# Antibody changes against 3-aminobutyryl-CoA ammonia lyase

The target, Clostridium 3-aminobutyryl-CoA ammonia lyase: MAFVKPEKNYETMIRVRLSSGDAHYAGELVNGSHAIELMGDAATELMIMHDGNEGQCIGYDTIQFTAPMYAGDFLEVAARIIGIEGNKRKVQCRAFKIATNARIKEQDSAVDVLETPVMTSEAIATYVVPEK

The starting antibody Fv, numbered sequentially along each chain: VH: DVQLQESGPSLVKPSQTLSLTCSVTGDSVSSDYWSWIRKFPGNRLEYMGYVFFRGYTYYNPSLKSRISITRDTSKNQYYLDLNSVTTEDTATYYCANEDLDYWGQGTLVTVSA VL: DIVLTQSPATLSVTPGNSVSLSCRASQSISNYLHWYQQKSHESPRLLIKYATTRESGIPSRFRGRGRGTRFRLSINSVETEDFGMYFCQQFKISLTTFGGGTKLEIK

Computed backbone of the complex, before any changes:
Amino acid sequence: MAFVKPEKNYETMIRVRLSSGDAHYAGELVNGSHAIELMGDAATELMIMHDGNEGQCIGYDTIQFTAPMYAGDFLEVAARIIGIEGNKRKVQCRAFKIATNARIKEQDSAVDVLETPVMTSEAIATYVVPEK
Amino acid sequence: DVQLQESGPSLVKPSQTLSLTCSVTGDSVSSDYWSWIRKFPGNRLEYMGYVFFRGYTYYNPSLKSRISITRDTSKNQYYLDLNSVTTEDTATYYCANEDLDYWGQGTLVTVSA
Amino acid sequence: DIVLTQSPATLSVTPGNSVSLSCRASQSISNYLHWYQQKSHESPRLLIKYATTRESGIPSRFRGRGRGTRFRLSINSVETEDFGMYFCQQFKISLTTFGGGTKLEIK
């Protein structure tokens, strides 16, 4: 049995804003595990659209954090299936920071829309669906 | 079937900007990820970067200050701009999908005075 | 960055004989490795996915094996159409990287 690409490549993307409640580290830094949670949401939507079933994540083959995340950041989290073997799906997820607090003195609500969004994290997960 | 085709100048002078176009048929640049790769005269391949369908990019760090990948969804095309080229940028340039199972035919760009 | 080291750089073989090409990764990439063939004046062609799975239309004389850091591509009974460059590619971590290639040439 061989990994093949899906016949129809569904697009999933969710957009979120990181809250102060998500920040557990110094400097309003948000834990990377929160990105993994959001990736799970994007991947589950993708699984529903592709297979009509949420599937079950049985593990992550790789997780990489490529930039920090802070409270107040806006993220877009995308997922796609990169391979199918039997009832298994390899799901690639990436998170992008698209806006962040401007950190302007006396303008606490100022926000920078990033001209070049920054990838903060990526992962490859294995999902399984019921055999038919 | 997905087809990709590179176009642009074959000769660029040092310090100028190398600009290439990839035309895509059989799929839409408004979905998925789209890549640029180059092959140097010594047969070394280098992945240059991608553009995601939301317009987001991720670049090879060795090129970060010089590279720009953009797209035009109305023309179903995406583009490579490489600034401040030197003779070391002489290579065959390929466009490809993210999974690298569909490649353009390649275009040789020579950087020479 | 994940460095892929291919060896040998050049491999000379008489058609009909078998060869084995090596790709070594600087850290484990599990099975997130592809093999490509590139003939003169052509684009790279995907041969083997996920270290071991032949792409559709690829002859059974091509066989990939390995996991982790050590990978091999075998070609049983090399044919004249097989001469050209062979590259490995990792896609476990962005950005993807390629090995330096092995040139397969007629002896």
């Amino acid at each position: 049995m061989a990994f093949v690409k899906p016949e129809k490549n569904y697009e999933t993307m969710i957009r979120v804003r990181l809250s102060s409640g998500d920040a557990h580290y110094a400097g309003e830094l948000v834990n990377g595990s929160h990105a993994i949670e959001l990736m799970g949401d994007a991947a589950t939507e993708l699984m529903i659209m592709h297979d009509g079933n949420e599937g079950q994540c049985i593990g992550y083959d790789t997780i990489q954090f490529t930039a920090p995340m802070y409270a107040g950041d806006f993220l877009e989290v995308a997922a796609r299936i990169i391979g199918i073997e039997g009832n298994k799906r390899k799901v690639q997820c990436r998170a992008f920071k698209i806006a962040t607090n401007a950190r302007i003195k006396e303008q606490d609500s100022a926000v920078d829309v990033l001209e070049t969004p920054v990838m903060t994290s990526e992962a490859i997960a294995t999902y399984v669906v019921p055999e038919k | 079937d997905v087809q990709l085709q590179e176009s642009g100048p074959s000769l660029v002078k040092p310090s100028q900007t190398l600009s290439l176009t990839c035309s895509v048929t059989g799929d839409s640049v408004s979905s998925d990820y789209w890549s640029w790769i180059r092959k140097f005269p010594g047969n070394r391949l280098e992945y240059m970067g991608y553009v995601f369908f939301r317009g987001y990019t991720y670049y090879n760090p060795s090129l970060k200050s010089r590279i720009s990948i953009t797209r035009d969804t109305s023309k179903n095309q995406y583009y490579l701009d490489l600034n401040s080229v030197t003779t070391e940028d002489t290579a065959t340039y390929y466009c490809a999908n993210e999974d690298l199972d569909y490649w353009g035919q390649g275009t040789l760009v020579t950087v020479s005075a | 960055d994940i460095v892929l080291t291919q060896s040998p750089a050049t491999l000379s073989v008489t058609p009909g004989n078998s060869v084995s090409l090596s790709c070594r990764a600087s850290q484990s990439i599990s099975n997130y490795l592809h093999w490509y063939q590139q003939k003169s004046h052509e684009s790279p062609r995907l041969l083997i996915k996920y270290a071991t799975t032949r792409e559709s239309g690829i002859p059974s004389r091509f066989r990939g094996r390995g996991r982790g850091t050590r990978f091999r591509l075998s070609i049983n009974s090399v044919e004249t159409e097989d001469f050209g460059m062979y590259f490995c590619q990792q896609f476990k971590i962005s950005l993807t990287t390629f090995g330096g290639g092995t040139k397969l040439e007629i002896k």

All structures and binding outcomes here were computed rather than measured.

## Heavy-chain Tyr56Gly

With Tyr56Gly in CDR-H2, predicted binding rose. The tyrosine had hydrogen-bonded to target Glu76 and packed against Phe96, Ile98 and Pro117; glycine only grazed the surface. However, heavy-chain Tyr50 gained contacts with target Arg94 and Phe96, and heavy-chain Thr57 with target Thr116, suggesting that removing the ring let the loop settle closer. This candidate became the working design.

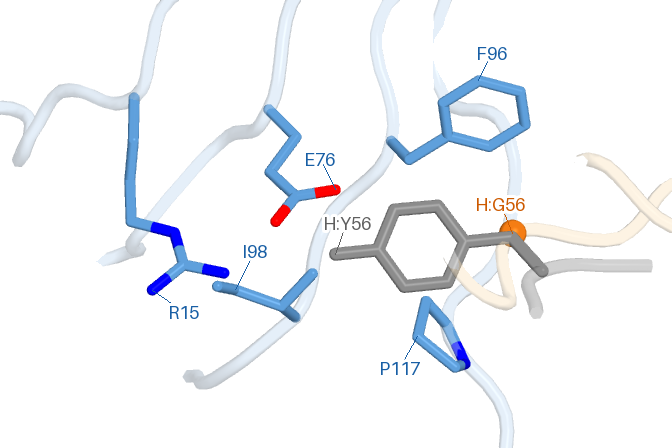
Heavy-chain Tyr56Gly near target Glu76, Phe96, Ile98 and Pro117, with the old side chain gray, the new orange and target residues blue. In every panel, a dashed line is a polar contact in that particular model; some don't hold up in repeat predictions, and the text doesn't count them.

## Light-chain Tyr32Leu

Tyr32Leu in CDR-L1 sent predicted affinity sharply down. Tyrosine had hydrogen-bonded to target Asp61 and rested against it and Ile124. Leucine, shorter and without a hydroxyl, scarcely reached either, which probably explains the drop. Tyrosine stayed.

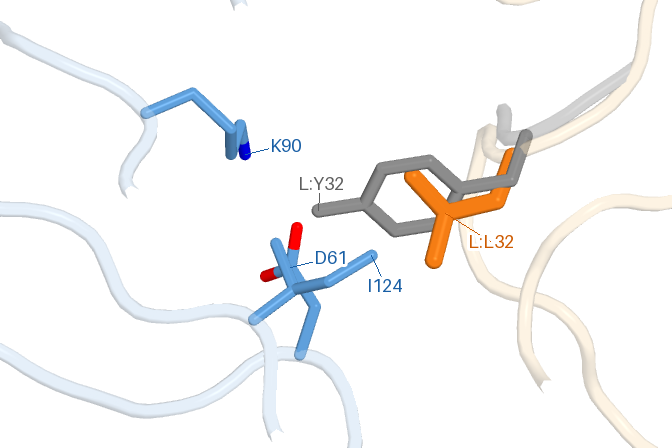
Light-chain Tyr32Leu near target Asp61, Lys90 and Ile124.

## Heavy-chain Tyr33Trp and light-chain Lys92Tyr

The computed verdict on Tyr33Trp in CDR-H1 with Lys92Tyr in CDR-L3 was weaker binding. Tryptophan kept tyrosine's packing on target Arg80, Arg94 and Phe96 and added Ala78. The light-chain tyrosine still touched target Thr62 and added hydrogen bonds there and at Asp61. Although heavy-chain Tyr50 left target Phe96, the contacts offered no clear explanation. Both changes were dropped.

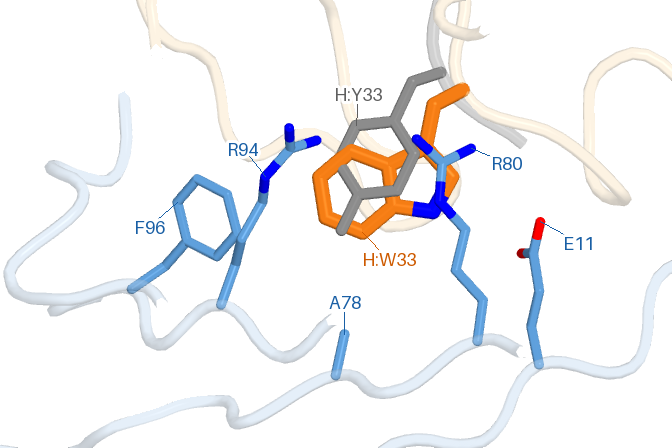
Heavy-chain Tyr33Trp near target Ala78, Arg80, Arg94 and Phe96.

## Heavy-chain Asp99Glu

With Asp99Glu in CDR-H3, predicted binding stayed level. Both acids formed salt bridges with target Lys5 and Arg80, and the longer glutamate's added packing on Lys5 apparently mattered little. Aspartate was retained.

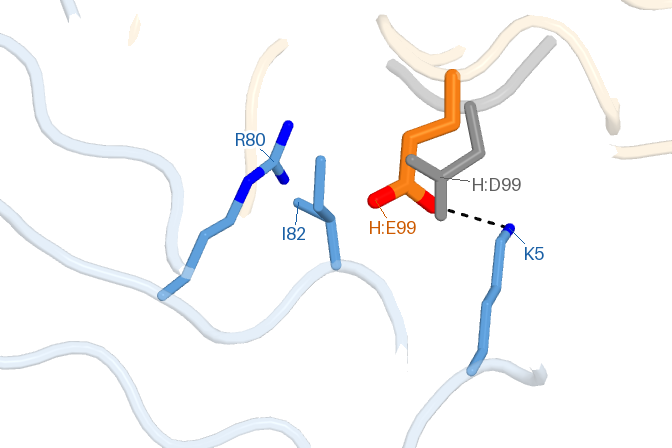
Heavy-chain Asp99Glu near target Lys5, Arg80 and Ile82.

## Heavy-chain Phe53Thr

Phe53Thr in CDR-H2 brought a steep fall in expected affinity, and the complex could no longer be modelled reliably. Phenylalanine had only brushed target Glu11, too little contact to explain the loss. Its ring may have supported the loop's shape, and it was kept.

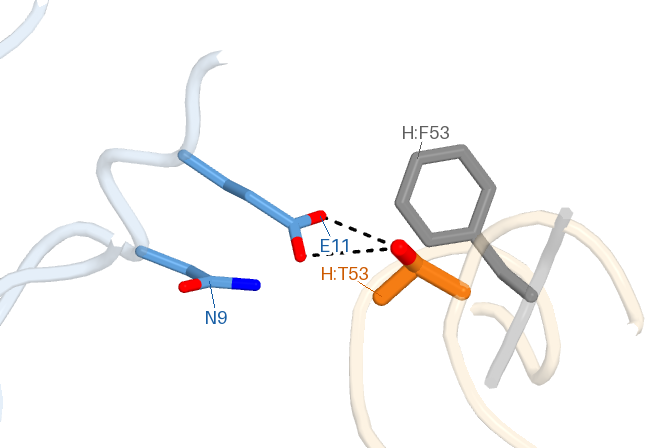
Heavy-chain Phe53Thr near target Asn9 and Glu11.

## Light-chain Asn31Asp and Lys92Leu

Asn31Asp in CDR-L1 with Lys92Leu in CDR-L3 was predicted to strengthen binding. Asparagine had lacked a steady partner, while aspartate lightly touched target Phe3 and Lys90. Leucine extended the old lysine's packing on target Thr62 to Asp61, and light-chain Tyr32 gained a hydrogen bond to target Lys90. Less positive charge near Lys90 may have helped, though neither change was tested alone. Both entered the working design.

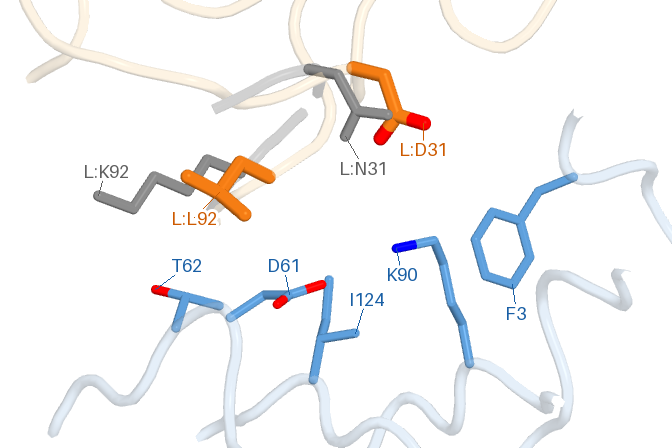
Light-chain Asn31Asp and Lys92Leu near target Phe3, Asp61, Thr62 and Lys90.

## Light-chain Tyr32Leu

With Tyr32Leu in the updated working design, predicted binding fell. Leucine preserved packing on target Asp61, Lys90 and Ile124 but lost tyrosine's hydrogen bonds to the first two. Packing alone seemed insufficient, and the change was discarded.

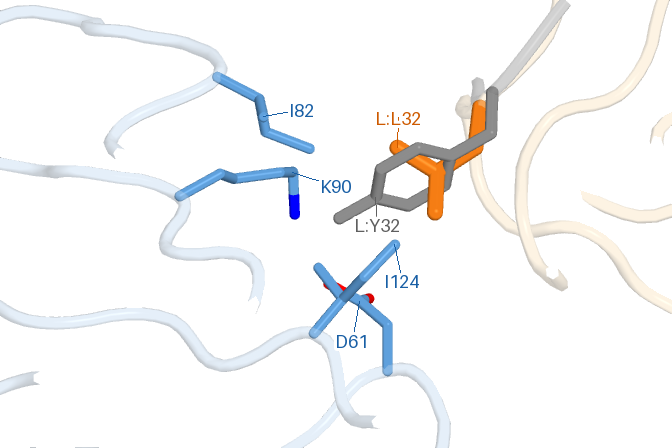
Light-chain Tyr32Leu near target Asp61, Ile82, Lys90 and Ile124.

## Heavy-chain Phe52Leu and light-chain Tyr32Asp

Phe52Leu in CDR-H2 with Tyr32Asp in CDR-L1 left predicted affinity far lower. Leucine held phenylalanine's contact with target Phe96 but lost Ala78. Aspartate traded tyrosine's hydrogen bonds for a salt bridge to target Lys90, lost Ile124 and placed negative charge beside Asp61. Lost packing and repulsion could both have contributed. Neither change was kept.

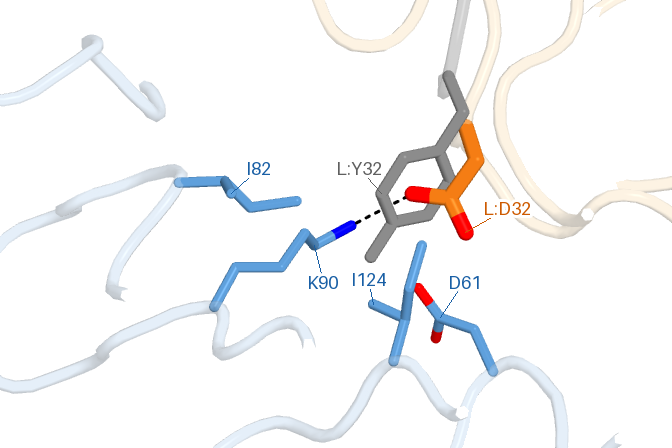
Light-chain Tyr32Asp near target Asp61, Lys90 and Ile124.

## Heavy-chain Ser31His and Phe52Leu

Ser31His in CDR-H1 with Phe52Leu in CDR-H2 was computed to weaken binding. Histidine, like serine, only skimmed target Glu11. Leucine again lost target Ala78, and heavy-chain Tyr33 slipped off target Phe96. Poorer filling of this hydrophobic patch was plausible, but histidine's share remained unknown. The candidate was set aside.

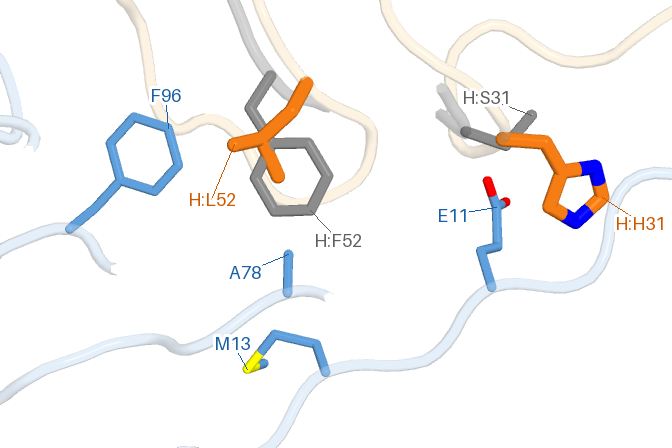
Heavy-chain Ser31His and Phe52Leu near target Glu11, Ala78 and Phe96.

## Light-chain Tyr32Glu

With Tyr32Glu in CDR-L1, modelled binding declined. Glutamate packed on target Asp61 and Ile124 and formed a salt bridge with Lys90, but it replaced the hydrogen bond to Asp61 with a meeting of like charges. Tyrosine's neutral hydroxyl, able to both donate and accept hydrogen bonds, probably suited this acid and base pair better. It remained.

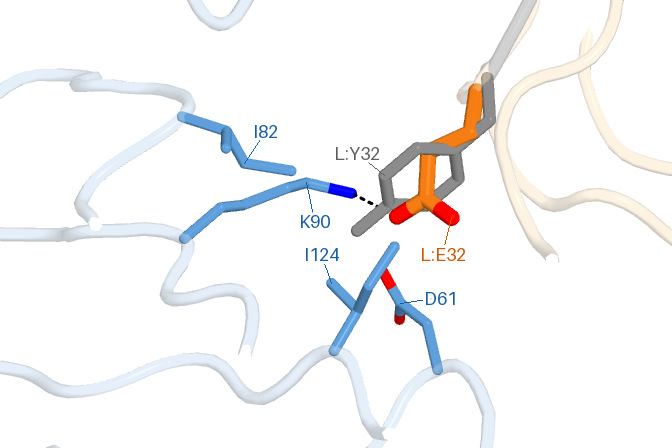
Light-chain Tyr32Glu near target Asp61, Lys90 and Ile124.

## Light-chain Ser30Asn

Ser30Asn in CDR-L1 left expected affinity flat. Serine had no lasting target contact and asparagine merely grazed target Asp61, consistent with a position at the interface's edge. The working design was unchanged.

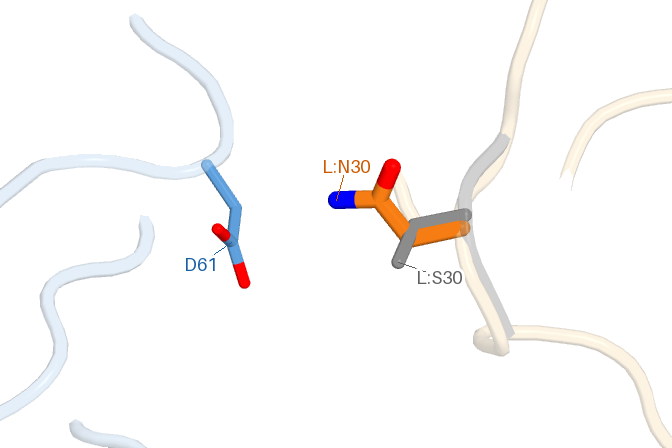
Light-chain Ser30Asn near target Asp61.

## Light-chain Lys49Val

The computed verdict on the framework change Lys49Val was stronger binding. Lysine had no steady contact in the working design, whereas valine packed against target Lys5. Light-chain Leu46 and heavy-chain Asp101 also closed around that lysine, although heavy-chain Asp99 lost its salt bridge to it. Replacing a positive charge with a compact hydrophobic group probably made this site more hospitable to Lys5. The change was carried forward.

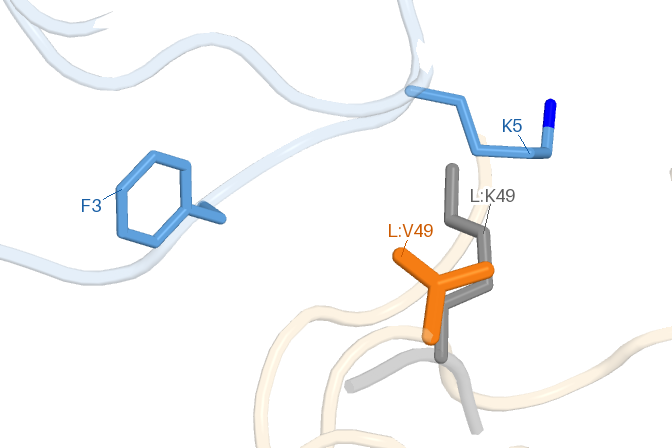
Light-chain Lys49Val near target Phe3 and Lys5.

## Heavy-chain Asp99Tyr

With Asp99Tyr in CDR-H3, predicted binding held steady. Tyrosine gave up the salt bridge to target Arg80, packed on Lys5 and Ile82, and hydrogen-bonded to the Ile82 backbone. Light-chain Leu46 and Val49 lost their packing on target Lys5, so gains and losses may have cancelled. Aspartate stayed.

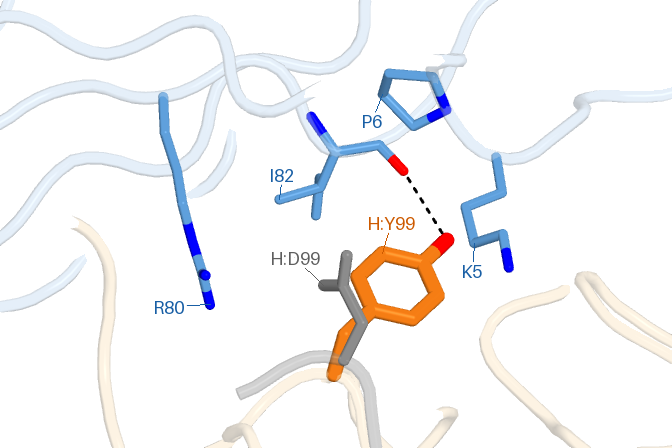
Heavy-chain Asp99Tyr near target Lys5, Arg80 and Ile82.

## Heavy-chain Phe52Trp and light-chain Thr53Ile

Phe52Trp in CDR-H2 with Thr53Ile in CDR-L2 left predicted affinity about the same. Tryptophan kept target Ala78 and Phe96 and reached Met13 and Glu76. Isoleucine exchanged threonine's hydrogen bond to the target Phe3 backbone for packing on Ala2 and Val4. Opposing effects could not be excluded, and neither change was adopted.

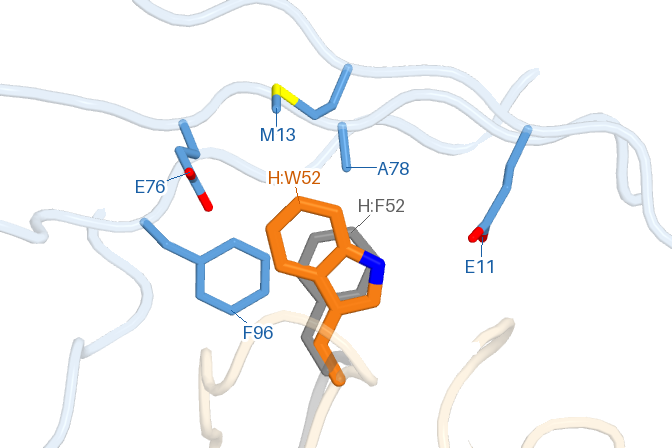
Heavy-chain Phe52Trp near target Met13, Glu76, Ala78 and Phe96.

## The resulting design

The best design combined heavy-chain Tyr56Gly with light-chain Asn31Asp, Lys49Val and Lys92Leu. Its interface was confidently modelled, and its predicted binding was far stronger than at the start.

Its sequence: VH: DVQLQESGPSLVKPSQTLSLTCSVTGDSVSSDYWSWIRKFPGNRLEYMGYVFFRGGTYYNPSLKSRISITRDTSKNQYYLDLNSVTTEDTATYYCANEDLDYWGQGTLVTVSA VL: DIVLTQSPATLSVTPGNSVSLSCRASQSISDYLHWYQQKSHESPRLLIVYATTRESGIPSRFRGRGRGTRFRLSINSVETEDFGMYFCQQFLISLTTFGGGTKLEIK

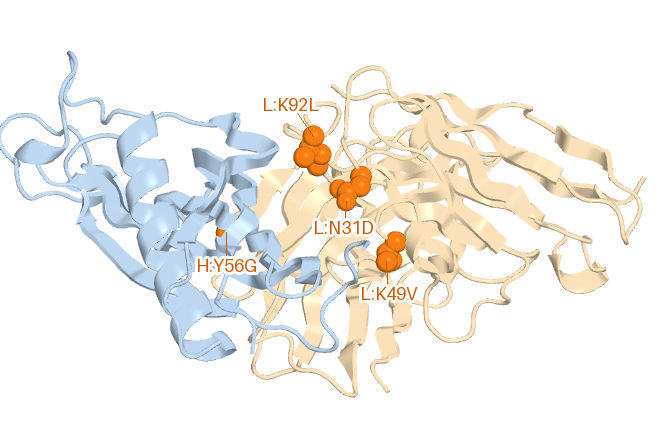
The final complex, with the target pale blue, the antibody pale orange and side chains differing from the start as orange spheres.

## What the predictions favored

On the heavy chain, the predictions favored glycine at 56 and phenylalanine at 53. Aromatics at 33, 50 and 52 covered target Ala78, Arg80, Arg94 and Phe96. Heavy-chain Glu98, Asp99 and Asp101 supplied acids for target Arg80, Arg94 and Lys5, though position 99 also tolerated tyrosine. Heavy-chain Arg54 paired with target Glu76.

On the light chain, they favored tyrosine at 32, bridging target Asp61 and Lys90, and valine at 49 against target Lys5. Asp31, which formed a salt bridge with target Lys90 in the final model, was favored jointly with Leu92 against target Asp61 and Thr62.

Choices to avoid were leucine or an acid at light-chain 32, lysine at light-chain 49, threonine at heavy-chain 53 and, less certainly, leucine at heavy-chain 52. Larger side chains often added contacts without improving predicted binding.